Antibody binding at the helix and strand face of an ACT domain

A methionine, flanked in its strand by an alanine and an arginine, lies at the heart of this site on an ACT domain-containing protein from a Gemmatimonadota bacterium. Around it are neighbouring strands, short loops and a helix bearing both hydrophobic and charged side chains. The binder is an antibody Fv. All structures and binding effects here are computed, and none has been measured.

Target sequence: MSVPMAYALSLHVDQDLLALGRAIGELRRRNLKVSAITLGPGADAGQARLTVIVDADEGTVEMAMRKLLKVSGVRGAMRELQ

Starting design: VH: QVQLVQSGAEVKKPGSSVKVSCKASGGSIFSYAISWVRQAPGQGLEWMGWISSRLGTTNYAQKFQGRVIITADESSNTAYMELNSLKSEDTAVYYCAKLNIDGYFPGGGILFDSMDIWGQGTMVTVSS VL: DIVLTQTPLSLPVSLGDQASISCRSSQSLVDIFGETFLHWYLQKPGQSPKLLIYKVSNRFSGVPDRFSGSGSGTDFTLKISRVEAEDLGVYFCSQESQSNLVTFGAGTKLELK

Computed backbone of the complex, before any changes:
């Protein structure tokens, strides 16, 4: 089992509460340890960038990203080790 | 701490094939993509393709489609690039490089980071 | 297909000179996250390329602060404030994030006058 690290998990999401709620719901289903949530404007109009700082191993973050890409309204996912 | 060590120089005849190996140490080749880049003498860098063992995918530059085969063997922690139907213009140094995966898009799109670790290069000479 | 055009192709300098290298993309390199995966590599004579600057302006570990990158969209610049002998070689820009493809510029040779 890999060592937990701090990751910035960034999602490109449709800018509406239903899409945001679905994305956060999937993060909750993964039972991730979250230290910060930031919502900001996306690169395109009508889009938002949801950034979540999580404490998890790389494999857990990888699986979460792949699940999040199946969520309606999620247009992309990336991670960066903090 | 990752290092990439490539196989030794080769001299080949036109029409033959070459298979260059790229052995990783200090980490599993499963954890990132391996990119292949060549450089003819006195020329610039030319991307050939990449492989991700984690994703089970390869991608090739259009110029090399049909002539190049990129593979990886996780058990030996080694990637390979095979170039077929060699011509004199294929004379070059061939590099492997570590290519990190930062993210994804729906529909199979991949977001790569930079190539931070490079192998030492393998000179392949194609001459009559 | 993305094309990266570097200018100049050869840049003769004296040690201590300021140097500036341009990379222009045929299309915007900004992704849906607002990130730009435009990188700079240095290949010293007889060596493999090495990462110098990533994501436009970030110096890779161990890279001196005399190197700086800037630009946005389609136009990018690498600057060296005071050229040293160890900086001589060929500089390549690349894009490595979109369309599952990697593209290099043709290179800029930084050499002594």
């Amino acid at each position: 089992m890999s060592v937990p690290m701090a990751y910035a998990l960034s999602l490109h999401v449709d800018q509406d509460l239903l899409a945001l709620g679905r994305a956060i719901g999937e993060l909750r289903r993964r039972n991730l340890k979250v230290s910060a949530i930031t919502l900001g404007p996306g690169a395109d109009a009508g889009q938002a960038r949801l950034t979540v700082i999580v404490d998890a191993d790389e494999g857990t973050v990888e699986m979460a990203m792949r699940k999040l890409l199946k969520v309606s309204g999620v247009r992309g996912a990336m991670r960066e080790l903090q | 701490q990752v290092q990439l060590v490539q196989s030794g120089a080769e001299v080949k005849k036109p029409g033959s094939s070459v298979k260059v190996s790229c052995k990783a140490s200090g980490g599993s080749i499963f954890s990132y993509a391996i990119s292949w880049v060549r450089q003819a003498p006195g020329q610039g860098l030319e991307w050939m393709g990449w492989i991700s063992s984690r994703l089970g995918t390869t991608n090739y530059a259009q110029k090399f489609q049909g002539r190049v085969i990129i593979t990886a063997d996780e058990s030996s922690n080694t990637a390979y690039m095979e170039l077929n139907s060699l011509k004199s213009e294929d004379t070059a140094v061939y590099y492997c490089a570590k290519l990190n995966i930062d993210g994804y898009f729906p529909g199979g799109g991949i977001l790569f980071d930079s190539m931070d670790i490079w192998g030492q290069g393998t000179m392949v000479t194609v001459s009559s | 297909d993305i094309v990266l055009t570097q200018t100049p192709l050869s840049l003769p300098v004296s040690l201590g000179d300021q140097a500036s290298i341009s990379c222009r993309s045929s299309q915007s390199l900004v992704d849906i996250f607002g990130e730009t995966f435009l990188h700079w590599y240095l290949q010293k004579p007889g060596q493999s390329p090495k990462l110098l600057i990533y994501k436009v302006s970030n110096r890779f570990s161990g890279v001196p602060d005399r190197f700086s990158g800037s630009g946005s969209g389609t136009d990018f610049t690498l600057k060296i404030s005071r050229v040293e002998a160890e900086d001589l070689g060929v500089y390549f820009c690349s894009q490595e994030s979109q369309s599952n493809l990697v593209t290099f510029g043709a290179g800029t040779k930084l050499e002594l006058k």

Numbering runs sequentially along each chain and follows no antibody scheme. Binder residues are marked heavy-chain or light-chain, and all others belong to the target. Each trial is compared with the baseline, the best design up to that point.

Trial 1 makes heavy-chain Tyr104Val/Pro106Arg in CDR-H3. The tyrosine lies against Glu62, Met65 and Leu69 on the helix, hydrogen-bonds to Glu62, and pairs its backbone with that of Ala77. The proline rests on Leu69 and Arg75. The predicted verdict is a greatly impaired binder. The variant has no reliable pose, and this trial alone cannot say which mutation is responsible.

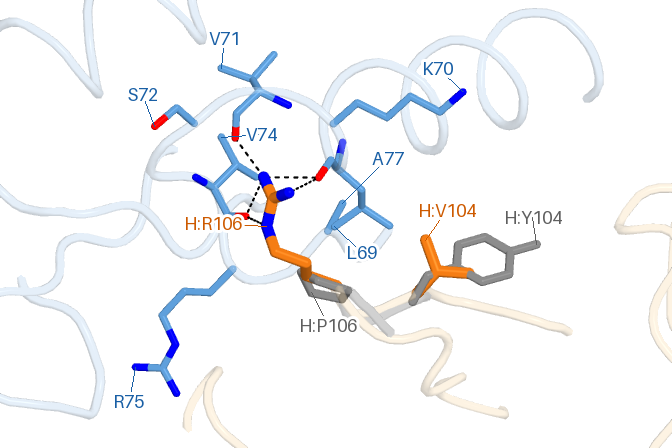
Heavy-chain Tyr104Val/Pro106Arg near Leu69, Arg75 and Ala77, with old side chains in gray, new ones in orange and target residues in blue. Each close-up shows one of several predicted models, with close polar atoms joined by dashes; some don't hold up in repeat predictions, and the text doesn't count them.

Trial 2 makes heavy-chain Tyr104His alone, changing the ring that spans Glu62, Met65 and Leu69. The mutation sharply decreases predicted affinity, and the complex cannot be modelled with confidence. Histidine is aromatic but shorter and more polar, so it probably cannot both cover the hydrophobic helix surface and reach Glu62.

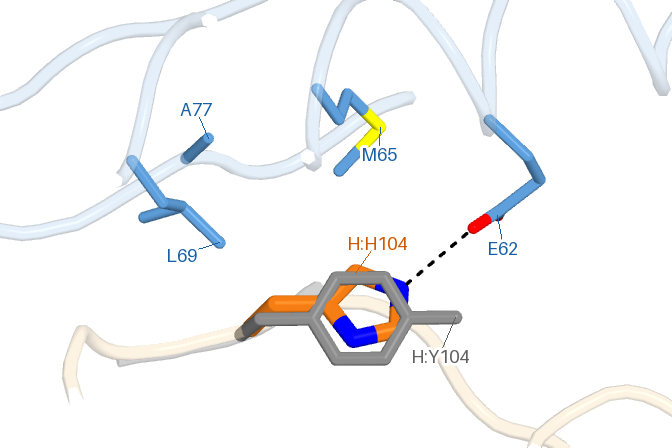
Heavy-chain Tyr104His with Glu62, Met65, Leu69 and Ala77.

Trial 3 makes heavy-chain Asp102Tyr. The aspartate's contact is a backbone-to-backbone hydrogen bond with Arg79. This variant is predicted to be a weaker binder than the baseline, and its placement is uncertain. Tyrosine could form the same bond, so the contacts do not explain the loss, though a bulky ring may disturb the loop.

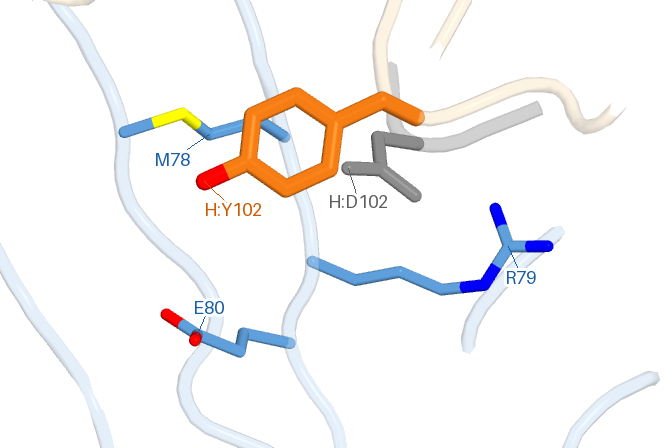
Heavy-chain Asp102Tyr beside Met78, Arg79 and Glu80.

Trial 4 makes heavy-chain Tyr104Ile/Pro106Thr, replacing the ring on the helix and the proline against Leu69 and Arg75. The prediction is much reduced binding, with no dependable pose. Isoleucine is hydrophobic but lacks the flat face and hydroxyl of tyrosine. That is a plausible cause, although the threonine may contribute.

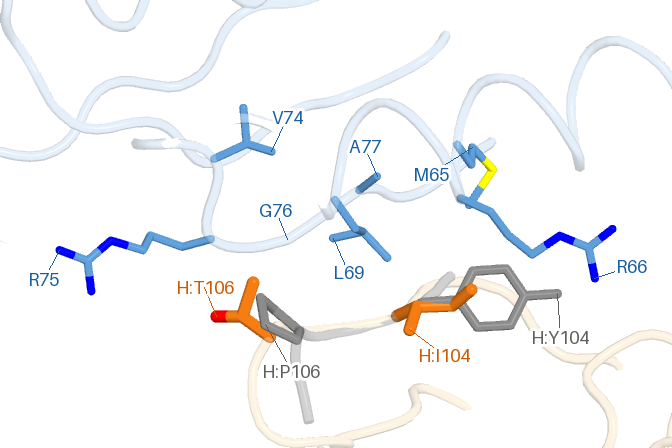
Heavy-chain Tyr104Ile/Pro106Thr near Met65, Leu69, Arg75 and Ala77.

Trial 5 makes heavy-chain Tyr104Leu/Leu111Asp, changing the tyrosine on the helix and a leucine that leans on Met78. The pair is predicted to be highly detrimental to binding. No trustworthy pose emerges. Either mutation could be costly, since one removes the side-chain bond to Glu62 and the other offers a charge to a hydrophobic methionine.

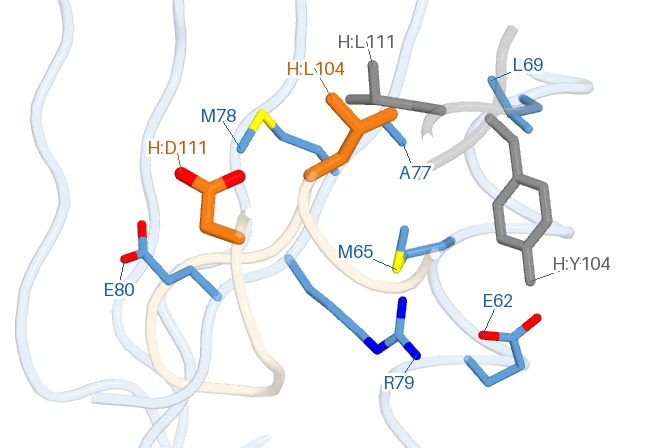
Heavy-chain Tyr104Leu/Leu111Asp laid onto the baseline pose, with Glu62, Met65, Leu69 and Met78.

Trial 6 makes light-chain Phe33Leu in CDR-L1. The phenylalanine covers Ser10, Leu11 and His12 on one strand and Gly76, Ala77 and Met78 on another, while its backbone hydrogen-bonds to Arg49. Predicted affinity is far lower than the baseline's, and the model settles on no clear pose. Hydrophobicity alone seems insufficient here. Glycine and other small residues leave a shallow surface that probably suits a flat ring better than a branched chain.

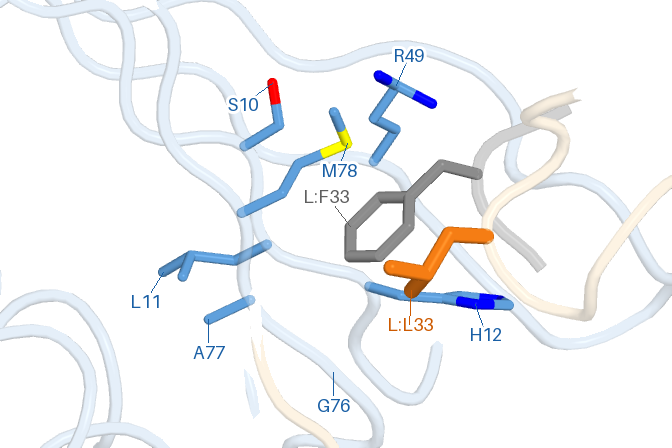
Light-chain Phe33Leu with Ser10, Leu11, His12, Gly76, Ala77 and Met78.

Trial 7 makes light-chain Phe33Gly/Lys55His. The phenylalanine bridges those two strands, whereas the CDR-L2 lysine only grazes Glu80. The computed verdict is a severely impaired binder, again without a reliable pose. Given trial 6, removing the ring is probably enough to account for this, and the histidine's effect remains unknown.

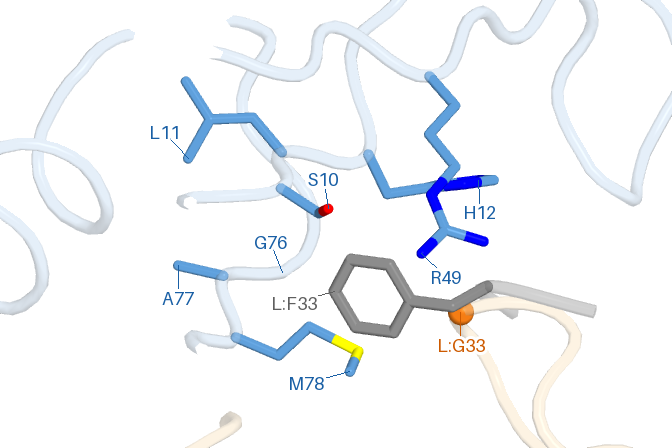
Light-chain Phe33Gly laid onto the baseline pose, with Ser10, His12, Gly76 and Met78.

Trial 8 makes heavy-chain Pro106Arg alone, replacing the proline that rests on Leu69 and Arg75. The mutation increases predicted affinity and enters the baseline. The arginine hydrogen-bonds to the backbone of Leu69, Val71 and Val74, where the helix gives way to a loop. It still lies against Arg75 and now pairs with its backbone, while heavy-chain Tyr104 gains contact with Arg66. Exposed carbonyls at the end of a helix suit a positive guanidinium group, and arginine also has the backbone NH that proline lacks. Both likely help, which points to the valine as the problem in trial 1.

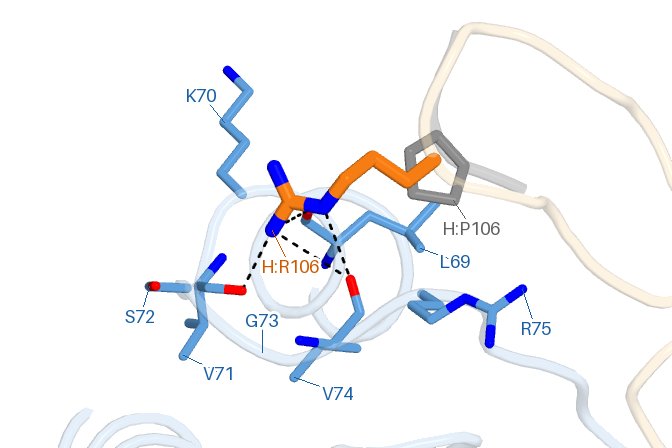
Heavy-chain Pro106Arg with Leu69, Val71, Val74 and Arg75.

Trial 9 makes light-chain Ile32Val/Glu35Lys. The isoleucine touches His12 and hydrogen-bonds to it through the backbone. The glutamate forms a salt bridge with Arg49 and lies against Met78. This variant is predicted to be a much stronger binder and becomes the baseline. The valine contacts His12 and Ala43, and its backbone bonds to Arg49 instead. The lysine keeps the Met78 contact and forms a salt bridge with Glu80. Its long chain may be well suited to crossing the methionine and reaching that acid, but the smaller valine may also seat the loop better, so the credit cannot be divided.

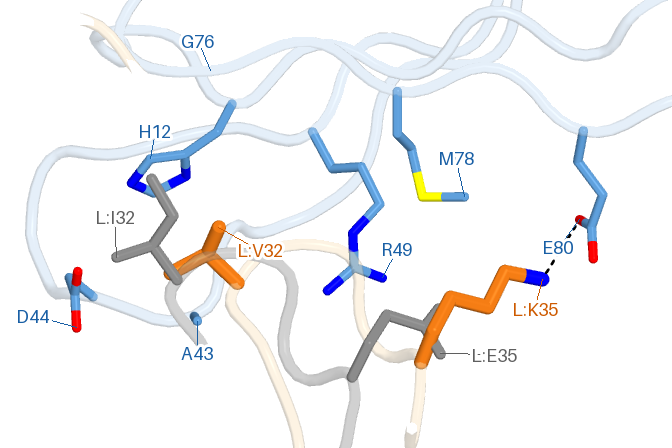
Light-chain Ile32Val/Glu35Lys with His12, Ala43, Arg49, Met78 and Glu80.

Trial 10 makes heavy-chain Leu55Gly/Asp102Tyr. The CDR-H2 leucine brushes Arg66, and the aspartate pairs with the Arg79 backbone. The prediction is reduced binding. The tyrosine keeps that backbone bond, but the glycine makes no lasting contact. Heavy-chain Arg54 loses its salt bridges with Glu58 and Glu62, although it also escapes the like charge of Arg79. Glycine may loosen CDR-H2, but the tyrosine was already unfavorable alone and could be the cause.

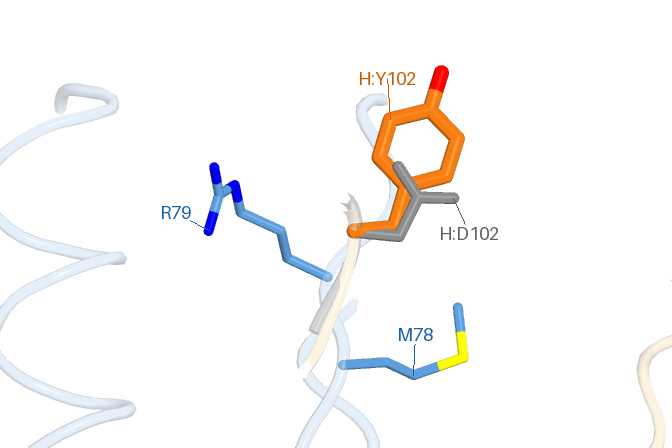
Heavy-chain Asp102Tyr beside Met78 and Arg79.

Trial 11 makes heavy-chain Ser52Ala/Asp102Val. The serine has no persistent target contact, and the aspartate has its backbone bond to Arg79. Together the mutations are predicted to benefit binding, and both are carried forward. The alanine likewise stays off the target and the valine keeps the bond. Heavy-chain Arg54 loses its bridge to Glu58, and heavy-chain Arg106 loses packing against Leu69, so the contacts do not explain the gain. Valine's preference for an extended backbone may steady the pairing with the strand, though the alanine could matter too.

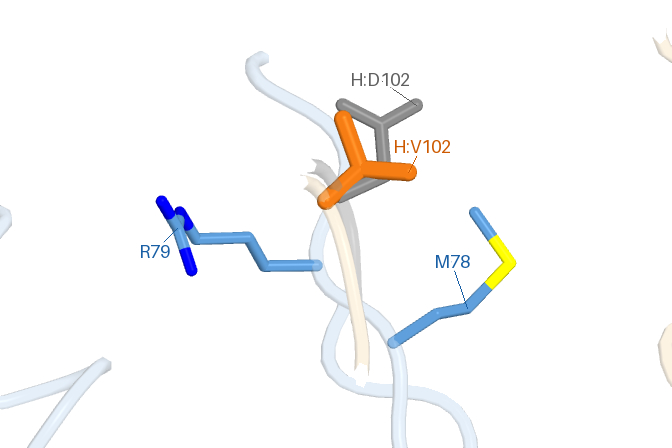
Heavy-chain Asp102Val beside Met78 and Arg79.

Trial 12 makes light-chain Val32Asp/Phe33Val. The valine sits against His12 and Ala43, next to the ring that covers the two strands. Modelled affinity falls far below the baseline's. The aspartate hardly reaches Ala43, and the new valine retains only Met78. Heavy-chain Arg106 regains contact with Leu69, but CDR-L1 has lost most of its footprint, which is the likely reason.

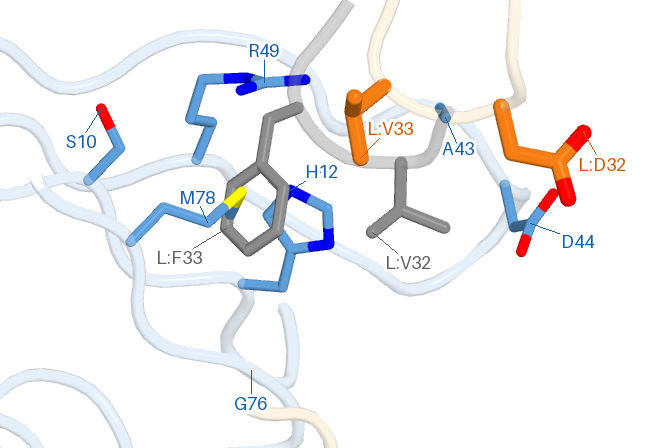
Light-chain Val32Asp/Phe33Val with Ser10, His12, Ala43, Gly76 and Met78.

Trial 13 makes heavy-chain Phe105Ile and light-chain Gly34Asp. The phenylalanine skims Leu69, Arg75 and Gly76, and the glycine skims Arg49. The predicted verdict is a roughly equivalent binder, so the baseline stands. Both replacements make the same marginal contacts, and the aspartate forms no salt bridge with Arg49. Heavy-chain Arg106 picks up Leu69, while light-chain Val32 lets go of Ala43. Both mutated positions appear peripheral, though opposing effects could cancel.

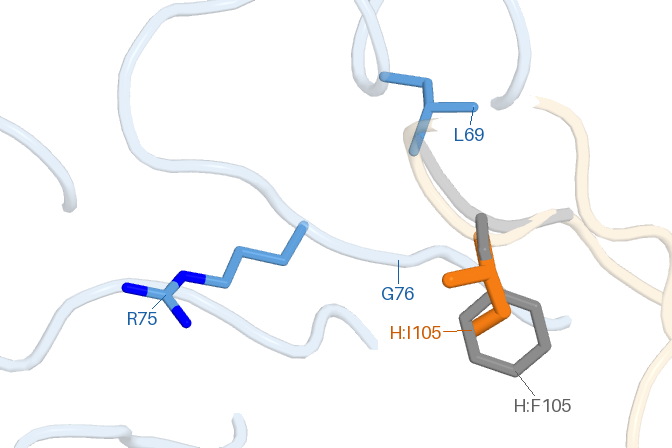
Heavy-chain Phe105Ile near Leu69, Arg75 and Gly76.

Trial 14 makes heavy-chain Tyr104Asn and light-chain Lys35Met. The tyrosine engages the helix and the Ala77 backbone, and the lysine contacts Met78 and Glu80. The pair decreases predicted affinity. The asparagine keeps only the backbone bond, and the methionine keeps the Met78 contact without the salt bridge. Either loss could be responsible. A pose survives here, unlike with earlier replacements of this tyrosine, perhaps because the baseline now has more support elsewhere.

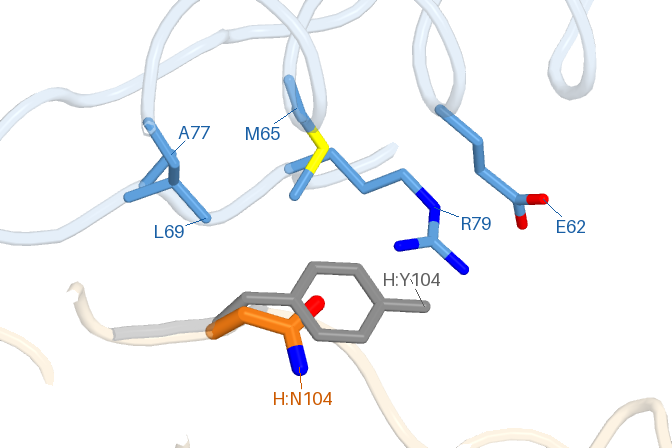
Heavy-chain Tyr104Asn with Glu62, Met65, Leu69 and Ala77.

Trial 15 makes light-chain Asp31Glu/Phe33Lys. The aspartate is in faint contact with Ala43, and the phenylalanine lies across the strands. This variant is predicted to be a far weaker binder. The glutamate makes no stable contact, and the lysine bridges to Glu80 while pressing against the like-charged Arg49. The pose shifts, giving the heavy chain new contacts with Glu58, Arg66 and Arg79, while light-chain Val32 and light-chain Lys35 lose their packing. The ring probably holds CDR-L1 in place in a way that a salt bridge cannot.

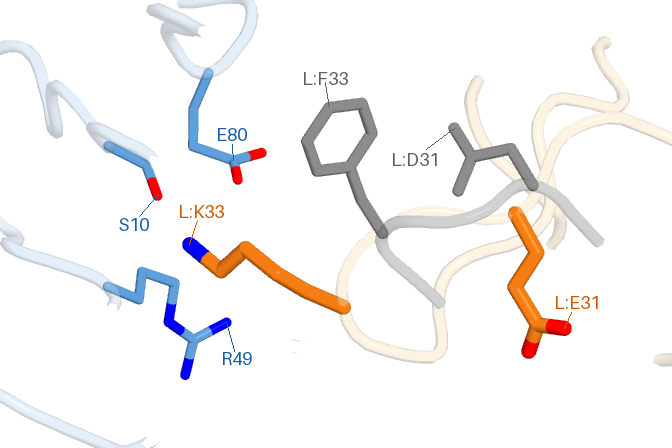
Light-chain Asp31Glu/Phe33Lys with Ser10, Arg49 and Glu80, the baseline binder laid onto the new pose.

The best design is the baseline from trial 11, carrying heavy-chain Ser52Ala/Asp102Val/Pro106Arg and light-chain Ile32Val/Glu35Lys. It is predicted to bind far better than the starting design, with a confidently modelled interface.

Final design: VH: QVQLVQSGAEVKKPGSSVKVSCKASGGSIFSYAISWVRQAPGQGLEWMGWIASRLGTTNYAQKFQGRVIITADESSNTAYMELNSLKSEDTAVYYCAKLNIVGYFRGGGILFDSMDIWGQGTMVTVSS VL: DIVLTQTPLSLPVSLGDQASISCRSSQSLVDVFGKTFLHWYLQKPGQSPKLLIYKVSNRFSGVPDRFSGSGSGTDFTLKISRVEAEDLGVYFCSQESQSNLVTFGAGTKLELK

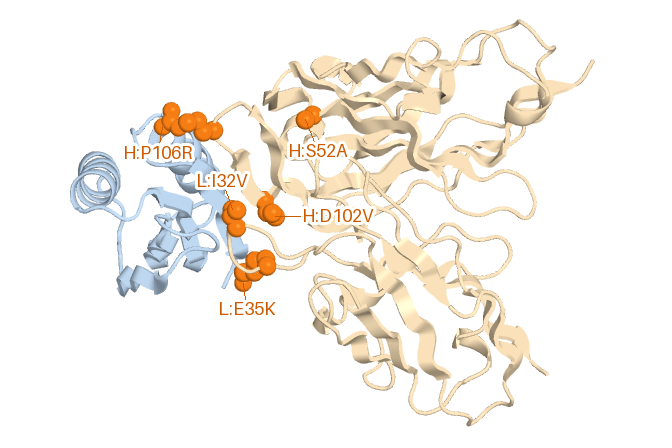
The final complex, with the target in pale blue, the binder in pale orange and side chains that differ from the start as orange spheres.

For this target, the predictions favor two aromatic anchors. Heavy-chain Tyr104 covers Met65 and Leu69 while bonding to Glu62, and light-chain Phe33 lies flat across the strands beside Met78. They also favor arginine at heavy-chain 106 for the backbone at the end of the helix, and compact light-chain Val32 together with light-chain Lys35, which reaches Glu80. In the final model, light-chain Lys55 also bridges to Glu80, heavy-chain Arg54 bridges to Glu62, and heavy-chain Leu111 adds hydrophobic cover on Met78. CDR-H3 follows the target's strand through backbone bonds to Arg75, Ala77 and Arg79, with valine the best-supported choice at heavy-chain 102.

The predictions argue against tyrosine at heavy-chain 102 and, above all, against replacing either anchor with a smaller, aliphatic or charged side chain. Heavy-chain 105 and light-chain 34 appear to leave more room for variation.